# Reading a nanobody interface on a pentatricopeptide-repeat protein

The target is the pentatricopeptide-repeat region of a PRORP domain-containing protein from Saliceae. The binder is a 122-residue nanobody, numbered sequentially rather than by an antibody scheme.

Target sequence: MDEAKELLSQMSEKELTPNTVTYNTLMHGMCQVRRLHEAQKFFKGMCSSGPLPNLMTYSIMLDGLCKHGHLDEALQLLKAMQERKIEADIILHTILIEGMFIAGKLEVAKELFSKLFTDGIQPTVQTYTVMIKGLLKEGLSDEAFKLFRKMEDDGFLLNSCSYNVIIQGFLQNHDSTTAVQLIDEMVGKRFSADSSTFQMLLDLESNDEIISRFLRGSSQHRKMK

Starting nanobody: QVQLQESGGGLVQAGGSLRLSCAASGNIDSSSIMGWYRQAPGKEREFVAGIIGSGATFYADSVKGRFTISRDNAKNTVYLQMNSLKPEDTAVYYCAVKILGSRGSGGGFDYWGQGTQVTVSS

Co-folded model of the target and the binder:
Amino acid sequence: MDEAKELLSQMSEKELTPNTVTYNTLMHGMCQVRRLHEAQKFFKGMCSSGPLPNLMTYSIMLDGLCKHGHLDEALQLLKAMQERKIEADIILHTILIEGMFIAGKLEVAKELFSKLFTDGIQPTVQTYTVMIKGLLKEGLSDEAFKLFRKMEDDGFLLNSCSYNVIIQGFLQNHDSTTAVQLIDEMVGKRFSADSSTFQMLLDLESNDEIISRFLRGSSQHRKMK
Amino acid sequence: QVQLQESGGGLVQAGGSLRLSCAASGNIDSSSIMGWYRQAPGKEREFVAGIIGSGATFYADSVKGRFTISRDNAKNTVYLQMNSLKPEDTAVYYCAVKILGSRGSGGGFDYWGQGTQVTVSS
Repeated sequence: MDEAKELLSQMSEKELTPNTVTYNTLMHGMCQVRRLHEAQKFFKGMCSSGPLPNLMTYSIMLDGLCKHGHLDEALQLLKAMQERKIEADIILHTILIEGMFIAGKLEVAKELFSKLFTDGIQPTVQTYTVMIKGLLKEGLSDEAFKLFRKMEDDGFLLNSCSYNVIIQGFLQNHDSTTAVQLIDEMVGKRFSADSSTFQMLLDLESNDEIISRFLRGSSQHRKMK
Repeated sequence: QVQLQESGGGLVQAGGSLRLSCAASGNIDSSSIMGWYRQAPGKEREFVAGIIGSGATFYADSVKGRFTISRDNAKNTVYLQMNSLKPEDTAVYYCAVKILGSRGSGGGFDYWGQGTQVTVSS
């Protein structure tokens, strides 16, 4: 982050003008290392004397604000974006849905998701993943599983990250049957569980017969092959 | 009782490869979970890779695609093939074994090796 400030200073000394991509990259990096206050300062400087914010700029700041629990500030920023007539894309809608789950506003998150369909905006794998994860945090395992199957039936292709996030949600919700079923499906698609998923399985093994049996494997069946 | 001995560590240039081995002695079977962890100076020990009784493998994101865990049950040995090594991979690498259903170690791995140093120079 100090290297980012040094780059901006060097650009000014060389009479180079940072563009929107430069600001977006720096603010994204600041959010990634949990320096939200510095990112907000850069955004304010951008608005007052820098290049014009674009949709990506607002998305970065909204995501940062939501993930740090600053929902009121996120809503104010969203309103400012709307006053500039910048239209949200699916990425921003997904950020807002996730933000509502983080703030504990389940019914608002569901409403935002259903509105995508009435507005003709196509959800992505990430959009579904955010919804499923949020439903699981609210203890709604059956709804989450139905939504997962709908995503697959609609032809969406999950990646390793999405599988692991969803599996971890089911493990945290104490649905070991669904979790190991999804692990088997993920492995069948040549993906592997990440370290967090593996650690959860190890932690649960001694008190969960389904997880213990999964970890042992069916070595008798494998020997017959 | 299970005893674990790592080997194969050393100094290697960035982009190079190393193959770690861990021989287990004692009462261990194919249902055991075997894994590799690493610890850089001043940092917490972190998961690298694991393999369960069915042969399914698990990897940390930082090593996925570069490292491969495998086991030879006839030799009671687990391996870690490390390719495309980076200076960030510099650490002491520990072999670990969990006996399923075991008690007394707090739910983690039951047995740990002494560790082998891997140093990746730039």

The site combines a hydrophobic patch on the target's helices (F198, L201, L202, F214, L215) with charged neighbours such as E205 and R216. All structures and binding outcomes here are computed, not measured. Each round modifies the best design so far, called the incumbent, and is compared with it.

## CDR2 and CDR3 around the patch

Round 1. How does a variant with G to W at position 53 and L to F at position 100 fare?

Prediction: About equally, so the incumbent stays. W53 trades a backbone hydrogen bond with target L215 for a bond to the F214 backbone and packing against R216, G217 and H221. F100 keeps the leucine's partners.

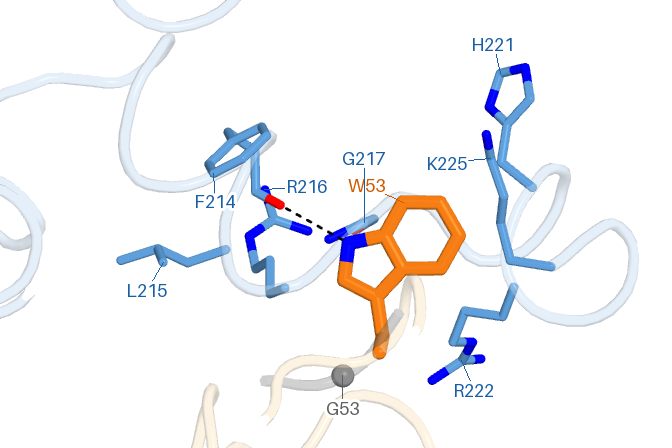
G to W at position 53 near target F214 to G217 and H221, with the old side chain gray, the new one orange and target residues blue. The close-ups each come from a single predicted structure, whose polar contacts are dashed; the text goes by what most predictions agree on, which may be fewer bonds.

Round 2. Should F to Q at position 58 and L to I at position 100 go into affinity maturation?

Prediction: No; together they seem to undermine binding, and no reliable pose emerges. Glutamine may be a poor substitute for a ring that rests on target A193, F198 and L201, but neither replacement is isolated.

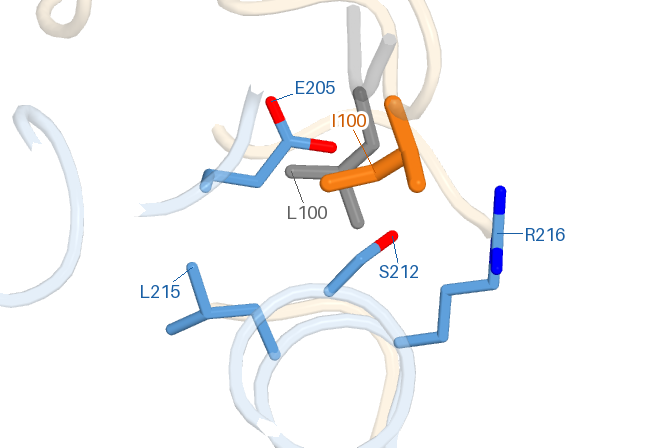
L to I at position 100, with target E205, L215 and R216.

Round 3. Do I to S at position 52, G to W at position 53 and G to S at position 107 strengthen or weaken the complex?

Prediction: They weaken it. S107 gains a hydrogen bond to target D203, but S52 gives up most of isoleucine's packing on F214 and L215, and W53 only grazes R216.

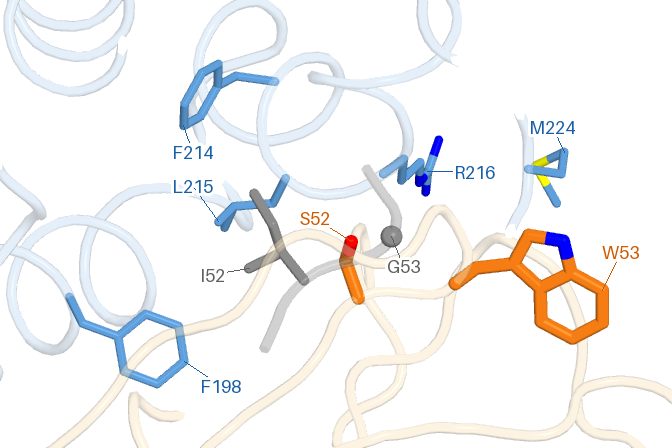
I to S at position 52 and G to W at position 53, with target F214, L215 and R216.

Round 4. What affinity change is expected from G to K at position 101?

Prediction: None to speak of. The glycine only brushes target E205 and R216, and the lysine only R216, so the new charge finds no partner.

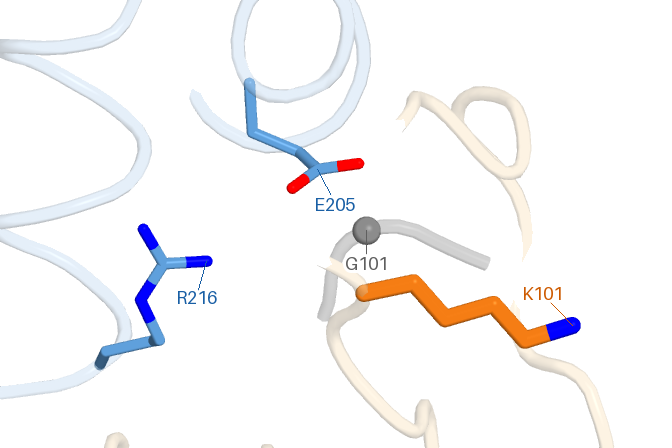
G to K at position 101, with target E205 and R216.

Round 5. What is F to L at position 109 likely to do to binding?

Prediction: Likely enhance it, making this the new incumbent. L109 keeps target L202 but leaves F198, and binder K98 also leaves L202. Binder D61 no longer sits near the like-charged target D194. Relieved repulsion or an easier fit may help, though the contacts do not settle the cause.

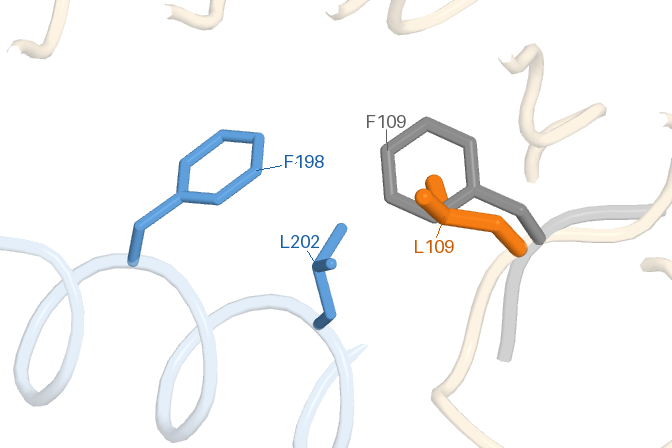
F to L at position 109, with target F198 and L202.

## The rim and the E205 side

Round 6. How does S to R at position 30 fare against the incumbent?

Prediction: About equally. This CDR1 serine has no lasting target contact, and arginine merely skims target M224.

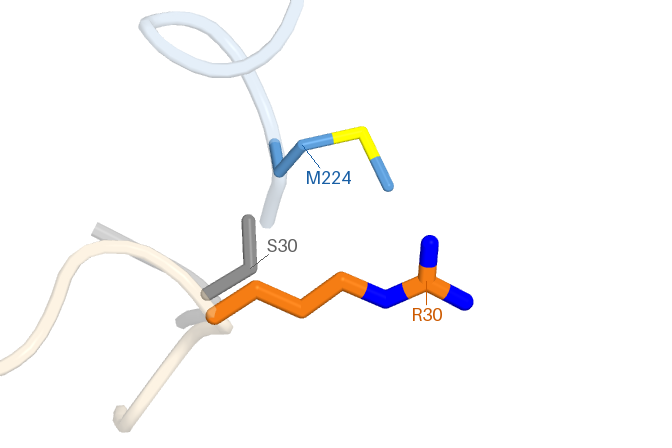
S to R at position 30, with target M224.

Round 7. Should G to H at position 101 be taken forward?

Prediction: Optional; binding seems unaffected, and the incumbent stays. The glycine's backbone hydrogen bond to target E205 gives way to a faint contact with R216, suggesting that the bond is dispensable.

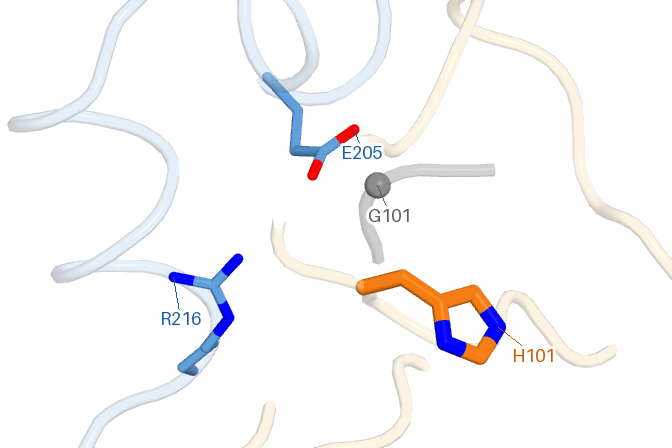
G to H at position 101, with target E205 and R216.

Round 8. Do Y to S at position 59, K to F at position 98 and G to Q at position 107 strengthen or weaken the complex?

Prediction: They weaken it greatly, leaving no dependable pose. Phenylalanine cannot reproduce K98's salt bridge with target E205. However, Y59's light contacts along target S192 to S195 and G107's backbone bond to Q199 are also at stake.

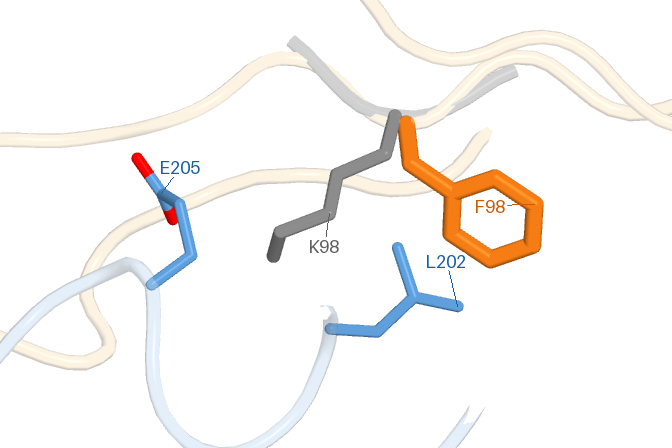
K to F at position 98, laid onto the earlier design's pose, with target L202 and E205.

Round 9. What affinity change is expected from S to R at position 54, K to S at position 98 and G to S at position 107?

Prediction: A large decrease. The three positions lose their respective holds on target G217, E205 and Q199, despite new packing by binder F58 and Y59. Both this round and the previous one alter K98 and G107, so their effects cannot be separated.

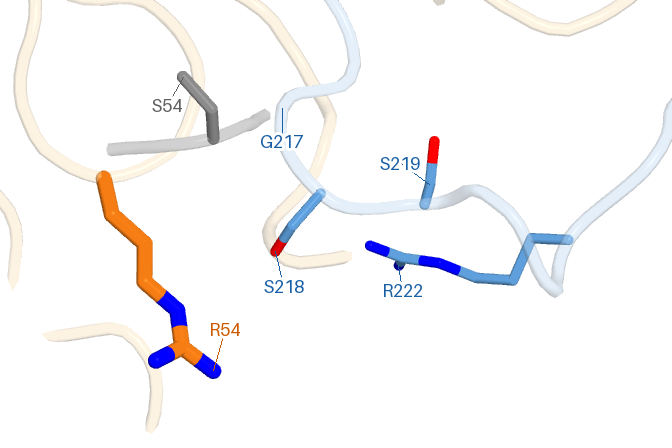
S to R at position 54, with target G217, S218, S219 and R222.

## CDR1 and CDR2 near F214 and L215

Round 10. What are S to R at position 30, I to A at position 52 and G to E at position 53 likely to do to binding?

Prediction: Likely enhance it, and all three enter the incumbent. E53 keeps the backbone bond with target L215, lies against R216 and forms a salt bridge with R222, an acid suiting this basic stretch. A52 retains L215 but releases F214, whose backbone now bonds to binder S54. The backbone of binder residues 28 to 30 also bonds to target R222. Since R30 alone changed little, the CDR2 pair probably matters.

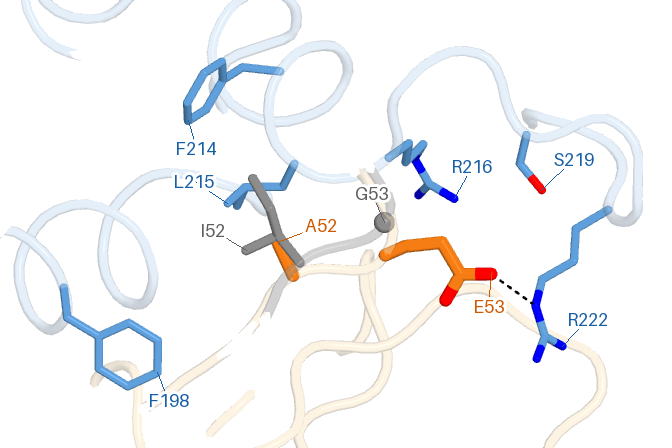
G to E at position 53 and I to A at position 52, with target F214, L215, R216 and R222.

Round 11. How does a variant with I to M at position 33 and A to L at position 56 fare?

Prediction: Better, and it becomes the incumbent. M33 keeps isoleucine's partners, target F198, L202 and L215. L56 reaches beyond F214 to I183, and binder F58 adds target T197. Wider hydrophobic coverage plausibly outweighs the hydrogen bonds lost by binder D29, R30 and S54, though neither replacement is tested alone.

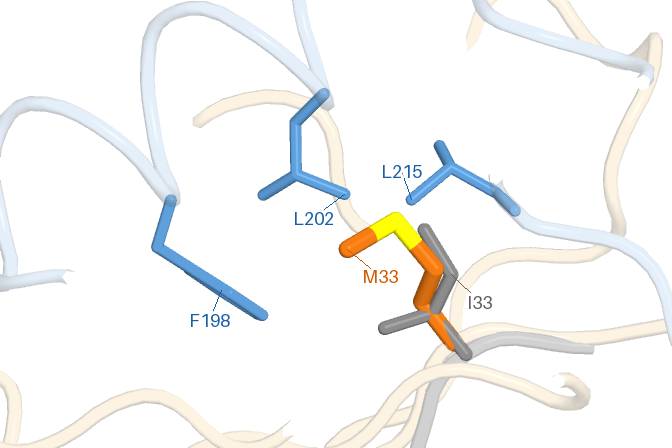
I to M at position 33, with target F198, L202 and L215.

## The framework edge and CDR3

Round 12. Should G to W at position 50 and K to Y at position 98 go into affinity maturation?

Prediction: No; they seem to undermine binding severely. W50 presses on target F198, which glycine scarcely meets, and Y98 reduces the E205 salt bridge to a hydrogen bond. The binder shifts, separating M33 from target L202 and breaking E53's backbone bond with L215.

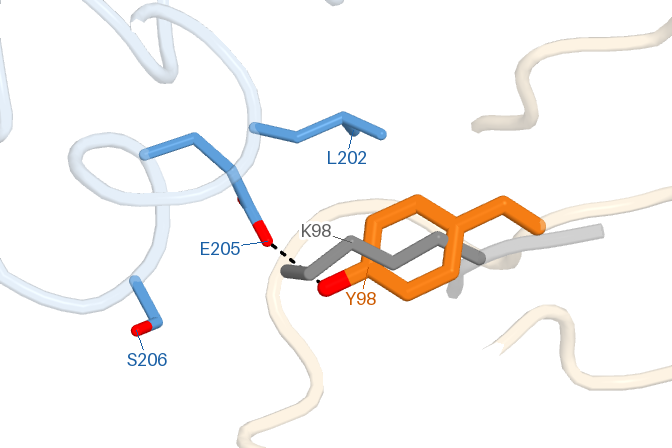
K to Y at position 98, with target L202, E205 and S206.

Round 13. Does G to R at position 50 strengthen or weaken the complex?

Prediction: It weakens it sharply, with no trustworthy pose. Alongside the tryptophan result, this suggests little room for a large side chain facing target F198.

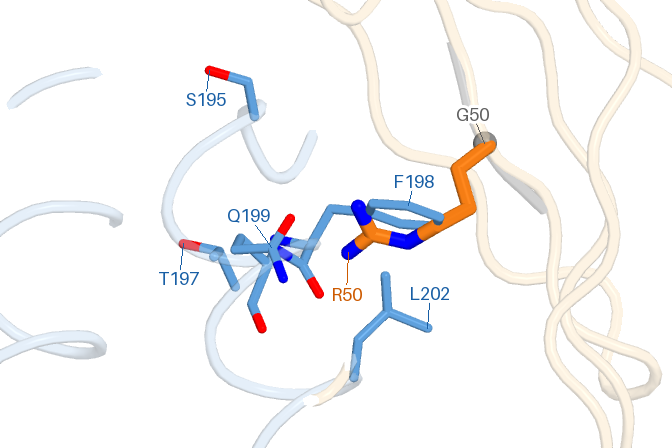
G to R at position 50, laid onto the earlier design's pose, with target S195, F198 and L202.

Round 14. What affinity change is expected from L to E at position 100 and G to H at position 101?

Prediction: None to speak of, so the incumbent stays. E100 exchanges leucine's packing for a salt bridge with target R216 and a hydrogen bond to S212, but lies near the like-charged E205. H101 loses the backbone bond to E205. Gains and losses may cancel.

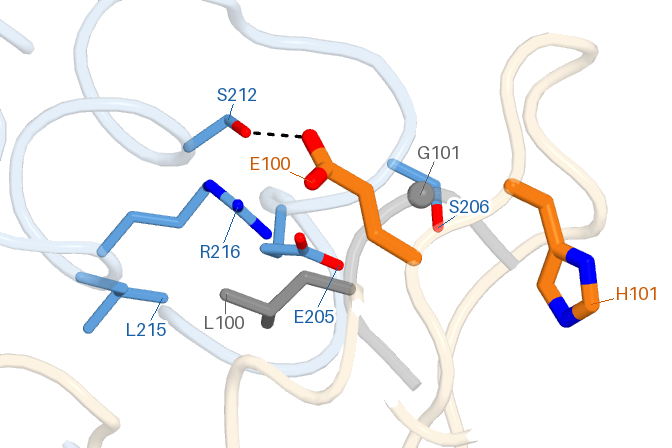
L to E at position 100 and G to H at position 101, with target E205, S212 and R216.

## The CDR2 contact surface

Round 15. What are A to S at position 52, S to L at position 54 and Y to R at position 59 likely to do to binding?

Prediction: Likely diminish it greatly. S52 hardly reaches target L215, and positions 53 and 54 both lose their backbone bonds to it. Binder K64 also loses its bond to target S160. L54's packing on R216 and G217 and R59's new bond to S192 apparently cannot compensate.

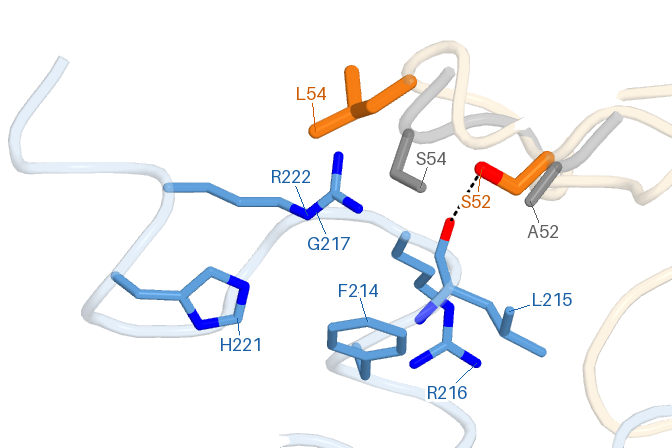
S to L at position 54 and A to S at position 52, with target L215, R216 and G217.

Round 16. How does A to R at position 52 fare against the incumbent?

Prediction: Far worse. Arginine forms a salt bridge with target E205, but the binder shifts, and its residues 33, 52, 53 and 54 all lose target L215. A long, charged side chain seems ill suited to this hydrophobic spot.

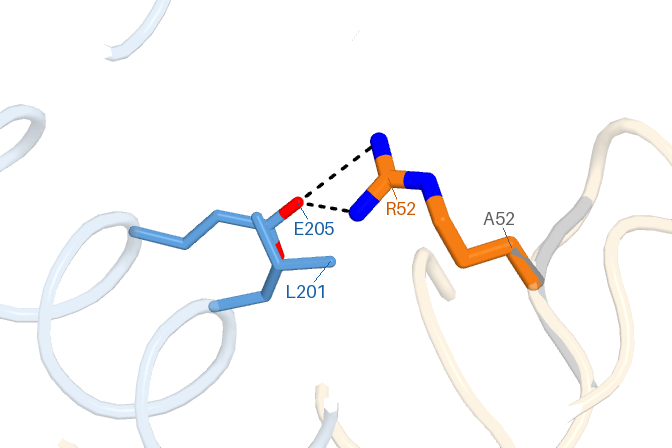
A to R at position 52, with the old binder laid onto the new pose, beside target L201 and E205.

Round 17. Should F to L at position 58 be taken forward?

Prediction: No; it seems to undermine binding badly. Leucine keeps target A193 and F198 but misses T197 and L201, and the backbone bonds from binder E53 to L215 and G107 to Q199 disappear. The broad ring probably steadies the whole interface.

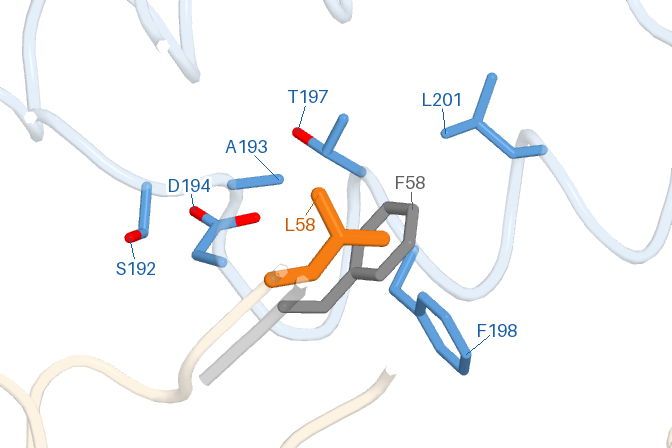
F to L at position 58, with target A193, T197, F198 and L201.

## What the target asks of a binder

The best design comes from round 11 and is predicted to bind far better than the start, with a confidently modelled interface. It carries R30, M33, A52, E53, L56 and L109.

Final nanobody: QVQLQESGGGLVQAGGSLRLSCAASGNIDRSSMMGWYRQAPGKEREFVAGIAESGLTFYADSVKGRFTISRDNAKNTVYLQMNSLKPEDTAVYYCAVKILGSRGSGGGLDYWGQGTQVTVSS

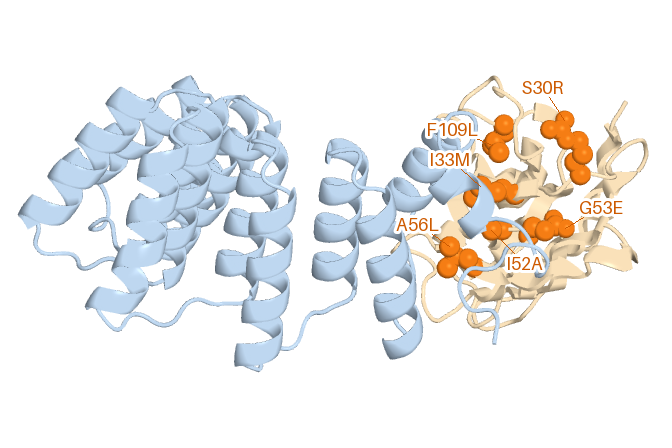
The final complex, with the target pale blue, the binder pale orange and side chains that differ from the start as orange spheres.

The predictions favor hydrophobic coverage of the target's patch by binder M33, F47, L56, F58 and L109. Size matters locally: phenylalanine beats leucine at position 58, while the reverse holds at 109. They also favor glycine at 50 and a nonpolar residue at 52, with the backbones of E53 and S54 bonded to target L215 and that of Y59 to A193.

Binder K98 pairs with target E205 and G107 bonds to Q199. Both look worth keeping, although neither is replaced alone. Positions 30, 100 and 101 appear more forgiving. The predictions argue against bulk at 50, serine or arginine at 52, and new contacts gained at the cost of the backbone pairing with target L215.